The target is an archaeal thioredoxin family protein, and the sequence used here may be just one domain of it. The site is mostly helical, with a patch of leucine and methionine side chains among charged residues, many of them acidic.

Target sequence: MKLKVFVMDGCPNCPEAKRIAKEVAEELGLSYVEVDIGKPDGQIEGLMLQIASTPSIALEDEVLVRGRVLPKEELMREVLRRLEHRNDD

Starting antibody Fv: VH: EVQLVQSGAEVKKPGASVKVSCKASGYTKNIGLIHWVRQAPGQGLEWIGGIVPQVRVAKYRQKFQGRVTMTADTSTSTVYMELSSLRSEDTAVYYCARPVIRLEEDGVDRNTYVWGQGTLVTVSS VL: DVQVTQSPSSLSASVGDRVTITCRSSQSLTDSDGGKYLSWYLHKPGKAPQLLIYEGSNRASGVPDRFSGSGSGTDFTLTISSLQPEDFATYYCMQNPALIWTFGQGTKVEIK

Co-folded model of the target and the binder:
């Protein structure tokens, strides 16, 4: 399961978003991935998820936050909520 | 490198409760998600539940709802699993396990789990 | 709830045999990115479970090449290409698409 952080050069809030996402991914046993939407491959992935601003965070193909930094505990709760939903029938 | 060290074996009577501890050591990072799994004699592995200490969220298998409580003491890097109203079928080895993500130098992660040594809980009259 | 069924429940084999164990889930264990929420564990009495295969086909660190995992969707397979003396154990598939872990009932591999 991948926790993705969408970033670009010159994004002032991206360093903090990366740090928080790395900590959340490690504590929940998720893969951490940075997607640079300023580069060709990242641009494609960002378009597929309709990401227009940075930082943004997705769990796989589900965007959790767009264009802002979420505090660590809040991000962790959002990830856990999506993980619980995936287990429910 | 994280190690999980569990409390020692316990013998309990039916109707009692048991509280098993699982301490993370050898690394300074937060504990993270801890799972609890058991194996009764002659049976398969059975997931009991898990806890995320940072946000104090626990999820339990429906079979154990109402009998199990998972807690954490983040100051000691320790999680606890308490099982109440013990029955003879609760005799098992109880394990804690933690997901460990380690990025390789090339950015490829390894999704491996660290397991505690197990705690035998015997429920007998 | 997702149900996971292993086959066979037990088997007898000799050293050098090729062994195949299957795992079937009631729901697809493949996500939109092609990720697979199925692992294989080896378990011997008195020891903690040992991860063999994660995400359907990836060998865990230190696991010999004779172990391989394959499959997608609802059907997954663990193959031991040439059984060794240390491979006599019980094998479990485990699904973990999120927080909940669900183990198969196990497959005991015994010496013939």
């Amino acid at each position: 399961m991948k926790l993705k952080v969408f970033v670009m050069d010159g994004c002032p809030n991206c360093p903090e978003a990366k740090r928080i996402a790395k900590e959340v991914a490690e504590e929940l046993g998720l893969s951490y991935v940075e997607v640079d939407i300023g580069k060709p491959d990242g641009q494609i992935e960002g378009l597929m998820l309709q990401i227009a601003s940075t930082p943004s965070i997705a769990l796989e193909d589900e965007v959790l936050v767009r264009g802002r930094v979420l505090p660590k505990e809040e991000l962790m709760r959002e990830v856990l909520r999506r993980l619980e939903h995936r287990n429910d029938d | 490198e994280v190690q999980l060290v569990q409390s020692g074996a316990e013998v309990k009577k039916p109707g009692a409760s048991v509280k098993v501890s699982c301490k993370a050591s050898g690394y300074t990072k937060n504990i993270g998600l801890i799972h609890w799994v058991r194996q009764a004699p002659g049976q398969g592995l059975e997931w009991i539940g898990g806890i995320v200490p940072q946000v104090r969220v626990a999820k339990y298998r429906q079979k154990f709802q109402g009998r199990v409580t998972m807690t954490a003491d983040t100051s000691t890097s320790t999680v606890y699993m308490e099982l109440s109203s013990l029955r003879s079928e609760d005799t098992a080895v109880y394990y804690c396990a933690r997901p460990v993500i380690r990025l390789e130098e090339d950015g490829v992660d390894r999704n491996t789990y660290v397991w505690g040594q197990g705690t035998l809980v015997t429920v007998s009259s | 709830d997702v149900q996971v069924t292993q086959s066979p429940s037990s088997l007898s084999a000799s050293v050098g045999d090729r062994v195949t164990i299957t795992c079937r889930s009631s729901q697809s264990l493949t996500d939109s990115d092609g990720g697979k929420y199925l692992s294989w564990y080896l378990h011997k009495p008195g020891k903690a479970p040992q991860l063999l295969i994660y995400e359907g086909s990836n060998r865990a660190s230190g696991v010999p090449d004779r172990f391989s995992g394959s499959g997608s969707g609802t059907d997954f397979t663990l193959t031991i290409s040439s059984l060794q003396p240390e491979d006599f154990a019980t094998y479990y598939c485990m699904q973990n698409p999120a927080l909940i872990w669900t183990f198969g009932q196990g497959t005991k591999v015994e010496i013939k």

HC and LC denote the binder's heavy and light chains, each numbered sequentially rather than by an antibody scheme. All structures and all gains or losses in binding are computed, with no measurement to confirm them.

In the starting model, HC Leu33 and CDR-H3 lie along target Glu27 to Leu30, while CDR-H2 covers the patch around target Met76 and Leu80. CDR-L3 sits farther along that helix, and CDR-L1 faces the target's N-terminal residues and its Glu60 loop.

## Design 1: LC p.Asp33Trp

LC p.Asp33Trp, in CDR-L1, is predicted to weaken binding relative to the start. The aspartate forms a salt bridge with target Lys4, though it also lies near the like-charged target Glu60. Tryptophan gives up the charge and adds bulk, and either could be costly. Its pose is too uncertain to tell which.

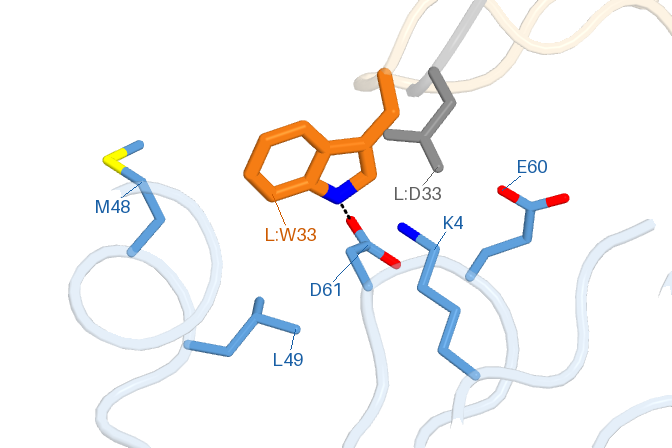
LC p.Asp33Trp near target Lys4, Glu60 and Asp61, with the old side chain gray, the new one orange and target residues blue. Here and below, any dashes link polar atoms that lie close in one sampled model; the text follows the consensus of the predictions, so the two can differ.

## Design 2: HC p.Asn30Leu

The calculation disfavors HC p.Asn30Leu in CDR-H1, so the start remains the running best. Asparagine only grazes target Glu27 and Lys72. A hydrophobic leucine may be a poor neighbor for these charged residues, although there is no dependable model of the variant complex to check that against.

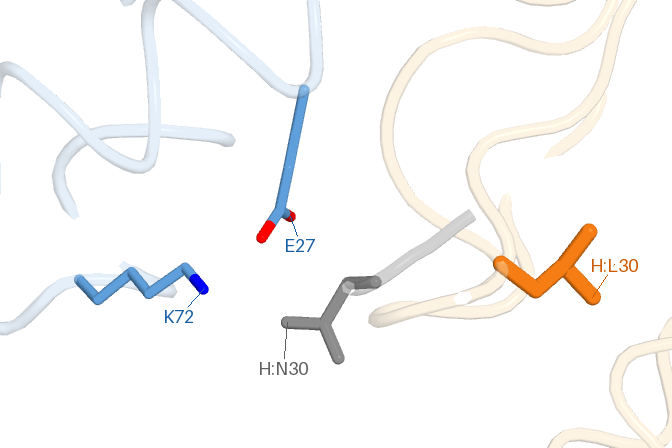
HC p.Asn30Leu laid onto the earlier design's pose, beside target Glu27 and Lys72.

## Design 3: LC p.Ala98Arg

In CDR-L3, LC p.Ala98Arg is expected to hurt and is dropped. Alanine rests its methyl group against target Leu83, whereas the arginine design cannot be placed reliably. A plausible reading is that the loop runs too close to the helix to accommodate a long, charged side chain.

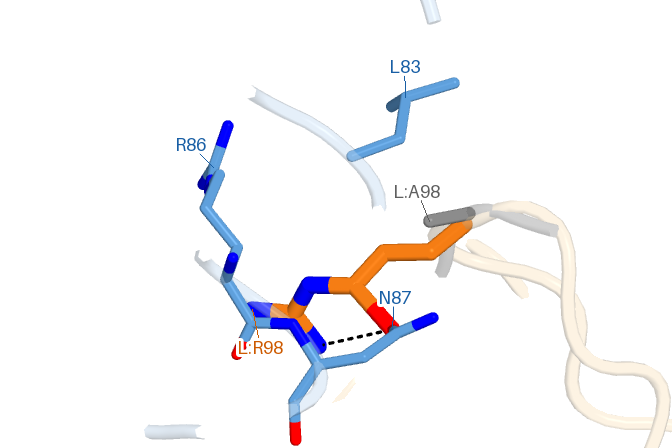
LC p.Ala98Arg with target Leu83, Arg86 and Asn87.

## Design 4: LC p.Asp33Gly

LC p.Asp33Gly is computed to be unfavorable against the start, and its bound arrangement is uncertain. Glycine removes any repulsion from target Glu60, but also the salt bridge to target Lys4. Since both a tiny and a bulky replacement do worse, size alone seems an unlikely cause. Aspartate's charge or its influence on loop shape may matter here.

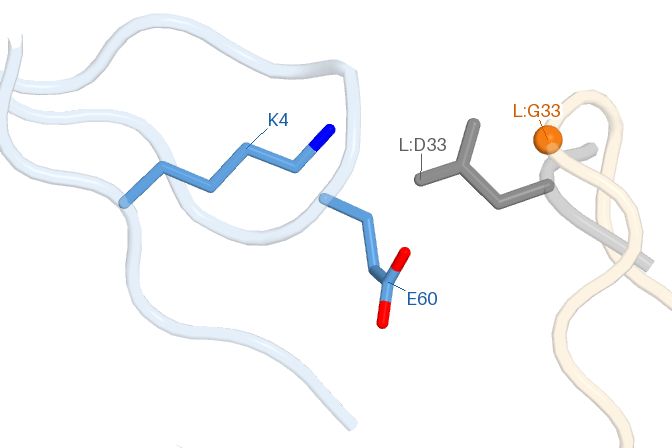
LC p.Asp33Gly beside target Lys4 and Glu60.

## Design 5: LC p.Ala98Gly

LC p.Ala98Gly is predicted to strengthen binding, and this design becomes the running best. Where alanine leaned on target Leu83, glycine only brushes Leu83, Arg86 and Asn87. However, its neighbors LC Leu99 and Ile100 gain backbone hydrogen bonds to target Asn87. Glycine's small size and flexibility probably let the loop settle against the helix, outweighing the loss of the salt bridge between HC Lys29 and target Glu26.

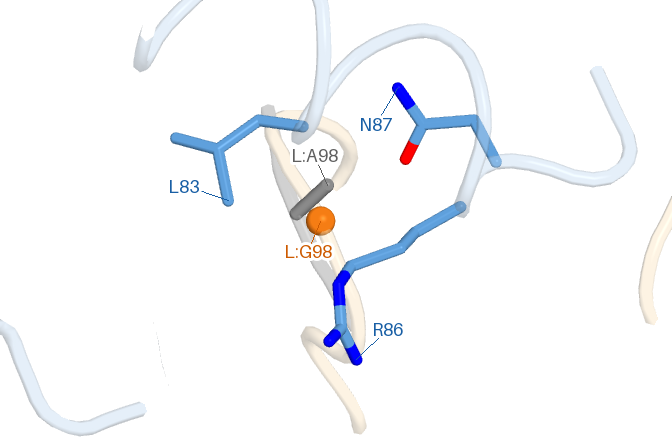
LC p.Ala98Gly with target Leu83, Arg86 and Asn87.

## Design 6: HC p.Leu33Ser

Adding HC p.Leu33Ser to the running best is expected to hurt badly. This CDR-H1 leucine packs against target Leu28 and shares a main-chain hydrogen bond with target Glu27. No trustworthy pose emerges with serine. It could make the same bond in principle, so the likelier loss is the hydrophobic packing that holds the backbones together.

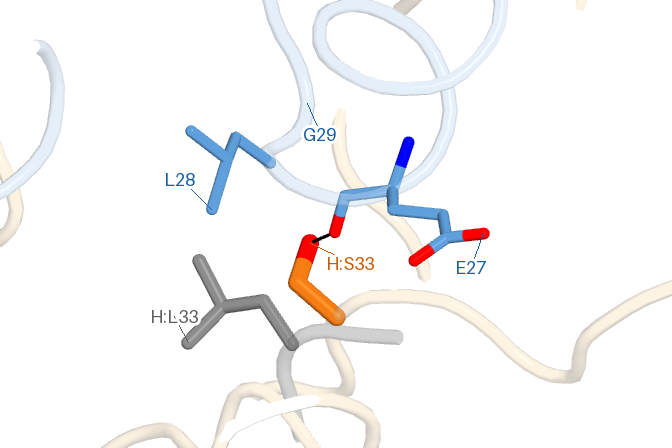
HC p.Leu33Ser next to target Glu27, Leu28 and Gly29.

## Design 7: HC p.Gln54Tyr

HC p.Gln54Tyr, in CDR-H2, is predicted to boost binding greatly and is carried forward with LC Gly98. In the previous running best, glutamine makes only glancing contact with target Glu27, Glu73 and Met76. Tyrosine lies against target Lys72, Glu73 and Met76, where its broad ring probably suits the methionine and the aliphatic stems of the charged residues. Elsewhere, LC Gly98 gains a backbone hydrogen bond to target Asn87, and LC Asp31 stops packing against target Glu60.

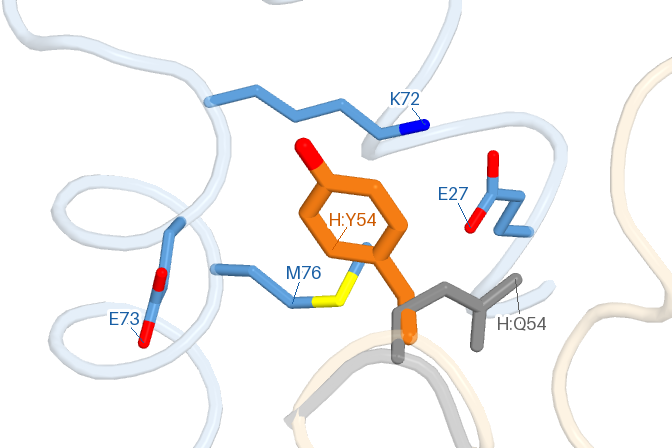
HC p.Gln54Tyr among target Glu27, Lys72, Glu73 and Met76.

## Design 8: LC p.Pro97Leu

The CDR-L3 substitution LC p.Pro97Leu is favored by the calculation and joins the running best. Proline hardly reaches target Met1, Arg86 and Asn87, while leucine packs against Arg86 and makes a backbone hydrogen bond to it. Removing the proline ring may free the loop to adopt this fit.

New packing also appears between LC Asp33 and target Glu60, and between LC Leu99 and target Glu84. In exchange, HC Ile101 leaves target Glu26, LC Ser32 loses its hydrogen bond to target Asp61, and LC Asp33 loses its salt bridge to target Lys4, which therefore seems dispensable in this background.

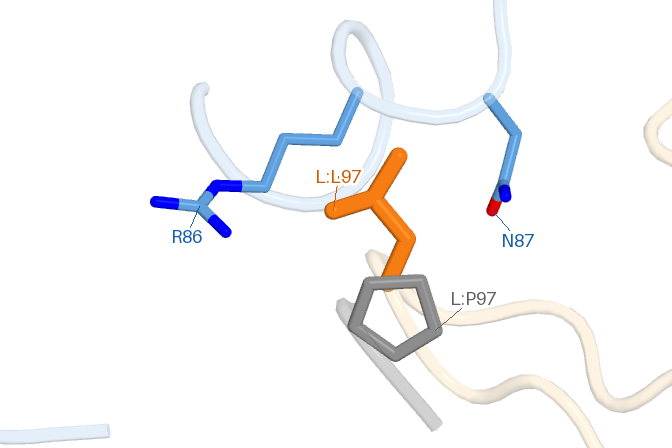
LC p.Pro97Leu beside target Arg86 and Asn87.

## Design 9: HC p.Val52Thr

HC p.Val52Thr is predicted to diminish binding, so valine stays. This CDR-H2 residue nestles among target Leu28, Met76 and Leu80, and threonine keeps the contacts with Met76 and Leu80 but loses Leu28. The side chains are similar in shape, which suggests that a hydroxyl is unwelcome in this hydrophobic patch. Farther away, LC Ser32 regains its hydrogen bond to target Asp61, while LC Glu55 loses its bond to the target Met1 backbone.

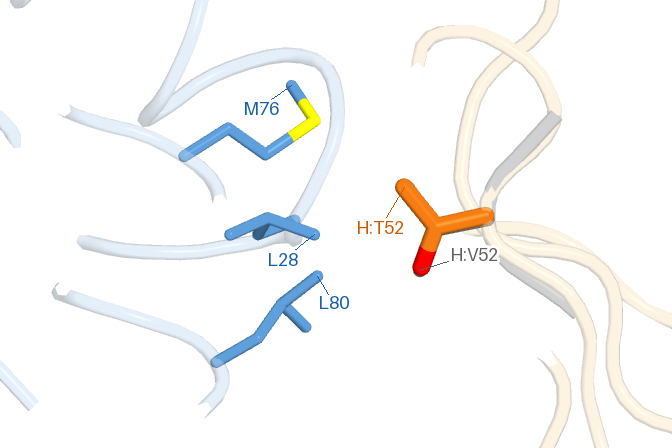
HC p.Val52Thr with target Leu28, Met76 and Leu80.

## Design 10: HC p.Tyr54Gln

Restoring the starting residue with HC p.Tyr54Gln is computed to be strongly unfavorable. Glutamine here contacts target Lys72 and Met76 but lacks tyrosine's packing against Glu73, and LC Asp33 loses its packing against target Glu60. This agrees with design 7 and suggests that the ring still matters with LC Leu97 present.

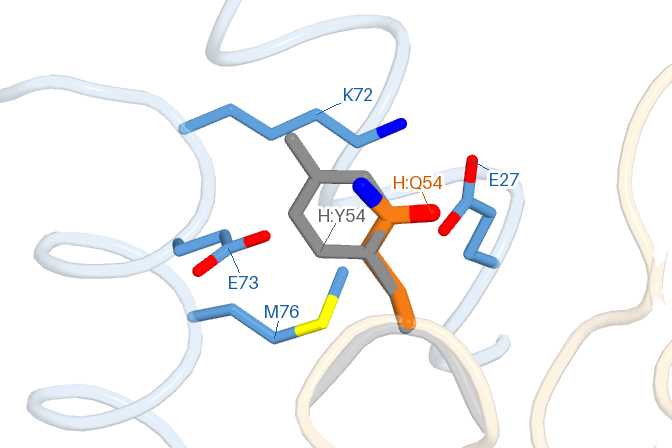
HC p.Tyr54Gln among target Glu27, Lys72, Glu73 and Met76.

## Design 11: LC p.Asp31Pro

LC p.Asp31Pro leaves predicted binding about the same, and the running best is retained. The CDR-L1 aspartate forms a salt bridge with target Arg86 but sits near the negative charge of target Glu60. Proline merely skims Arg86, and LC Leu97 no longer packs against that arginine. Relief from repulsion may roughly offset the lost attractions.

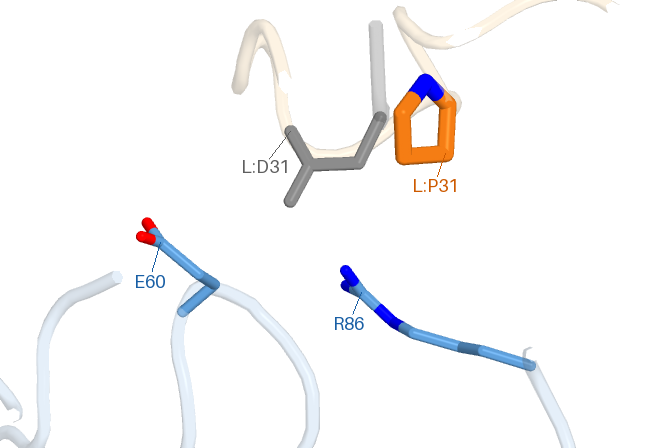
LC p.Asp31Pro near target Glu60 and Arg86.

## Design 12: HC p.Tyr54Lys

HC p.Tyr54Lys is predicted to weaken binding sharply. Lysine keeps tyrosine's contacts with target Glu73 and Met76 but not with the like-charged Lys72. HC Val52 also loses its packing against target Met76, and HC Arg98 its salt bridge with target Glu26. As with glutamine, a flexible polar chain appears to be a poor substitute for the ring.

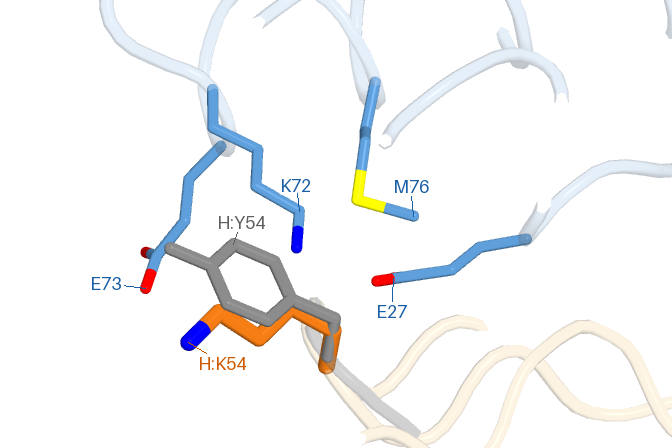
HC p.Tyr54Lys with target Glu27, Lys72, Glu73 and Met76.

## Design 13: LC p.Gly98Ser

LC p.Gly98Ser is expected to hurt, so glycine is kept. Serine packs against target Asn87, which glycine touches only lightly. However, LC Leu99 and Ile100 lose their backbone hydrogen bonds to that asparagine, and LC Leu99 comes away from target Glu84. Together with alanine and arginine, this suggests that even a small side chain here disturbs the loop's fit.

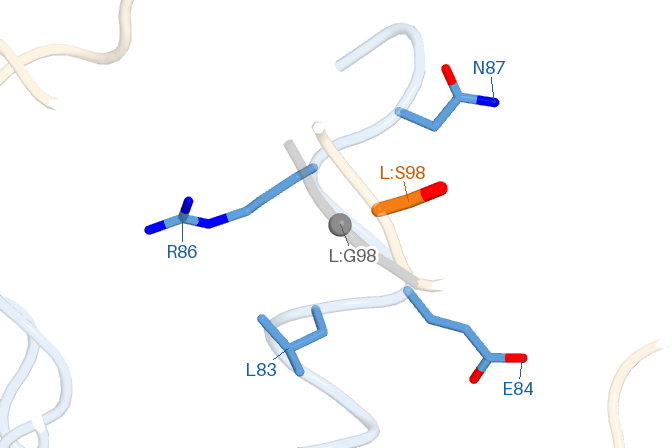
LC p.Gly98Ser beside target Leu83, Glu84, Arg86 and Asn87.

## Design 14: HC p.Val55Glu

The calculation heavily disfavors HC p.Val55Glu in CDR-H2. Valine sits against target Glu73, Met76 and Arg77, with a backbone hydrogen bond to Arg77. Glutamate might look like a partner for that arginine, but the design yields no reliable pose. It probably brings a charge into a snug spot next to the acidic target Glu73.

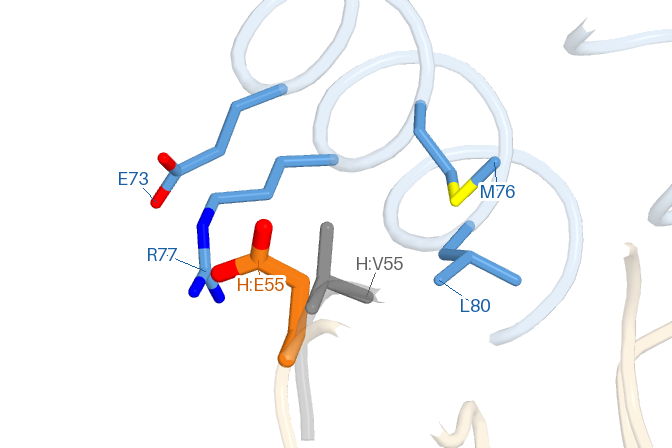
HC p.Val55Glu laid onto the earlier design's pose, with target Glu73, Met76, Arg77 and Leu80.

## Design 15: LC p.Leu99Trp

LC p.Leu99Trp is computed to be roughly neutral and is not carried forward. Like leucine, tryptophan covers target Leu80 and Leu83 and makes the backbone hydrogen bond to Asn87, though it misses Glu84. LC Asp33 also loses its packing against target Glu60, and LC Glu55 its hydrogen bond to target Met1. This CDR-L3 position seems to tolerate extra bulk without profiting from it.

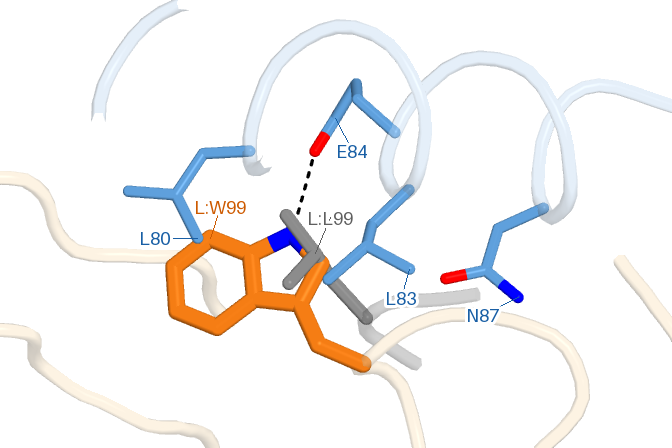
LC p.Leu99Trp with target Leu80, Leu83, Glu84 and Asn87.

## Design 16: HC p.Val55Asp

HC p.Val55Asp is predicted to diminish binding severely. Valine's packing against target Glu73, Met76 and Arg77 gives way to a pose too uncertain to interpret. The shorter acid fares poorly just as glutamate does, which points to negative charge or lost hydrophobic surface rather than side-chain length.

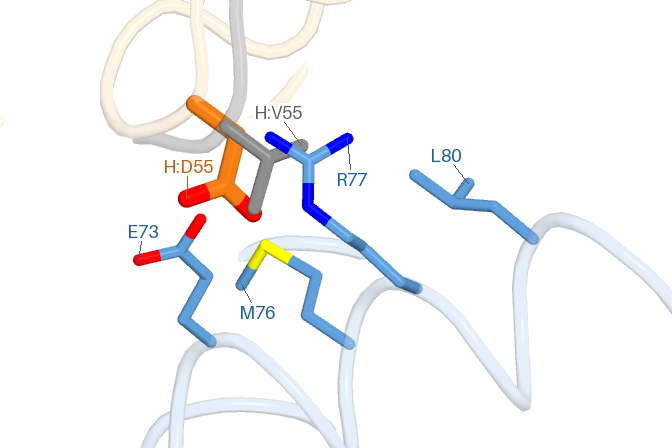
HC p.Val55Asp laid onto the earlier design's pose, near target Glu73, Met76, Arg77 and Leu80.

## The overall best and what the predictions favor

Design 8 is the best of the series and is predicted to bind much more strongly than the start. It carries HC p.Gln54Tyr and LC p.Pro97Leu/p.Ala98Gly, and its interface is modelled with confidence.

Final sequence: VH: EVQLVQSGAEVKKPGASVKVSCKASGYTKNIGLIHWVRQAPGQGLEWIGGIVPYVRVAKYRQKFQGRVTMTADTSTSTVYMELSSLRSEDTAVYYCARPVIRLEEDGVDRNTYVWGQGTLVTVSS VL: DVQVTQSPSSLSASVGDRVTITCRSSQSLTDSDGGKYLSWYLHKPGKAPQLLIYEGSNRASGVPDRFSGSGSGTDFTLTISSLQPEDFATYYCMQNLGLIWTFGQGTKVEIK

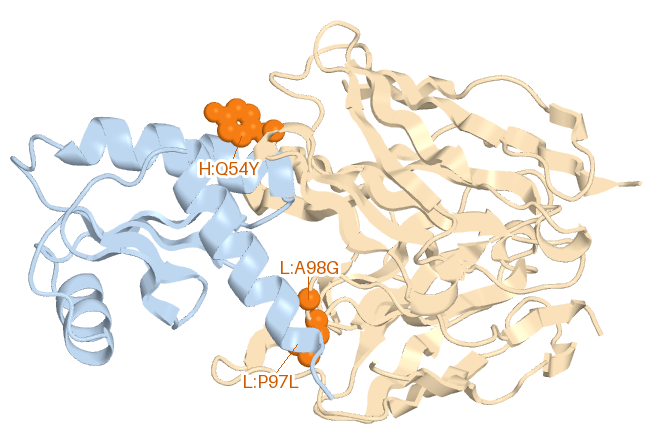
The whole final complex, with the target pale blue, the binder pale orange and the side chains that differ from the start as orange spheres.

On the heavy chain, the predictions favor hydrophobic coverage of target Leu28, Met76 and Leu80, through leucine at HC 33 and valines at HC 52 and 55. Tyrosine at HC 54, lying across target Lys72, Glu73 and Met76, gives the largest computed gain. Salt bridges from HC Lys29, Lys59 and Arg98 to target Glu23, Glu84 and Glu26, respectively, accompany this core, though no substitution tests them directly.

On the light chain, they favor a CDR-L3 that can make backbone hydrogen bonds to target Arg86 and Asn87. That means leucine at LC 97, glycine at LC 98, and a large hydrophobic residue, leucine or tryptophan, at LC 99. In CDR-L1, LC 31 accepts aspartate or proline, while LC 33 prefers aspartate to tryptophan or glycine, at least in the starting background.

The calculations argue most strongly against serine at HC 33, glutamine or lysine at HC 54, and acids at HC 55. They also disfavor threonine at HC 52, leucine in place of the polar HC Asn30, and every side chain tried at LC 98.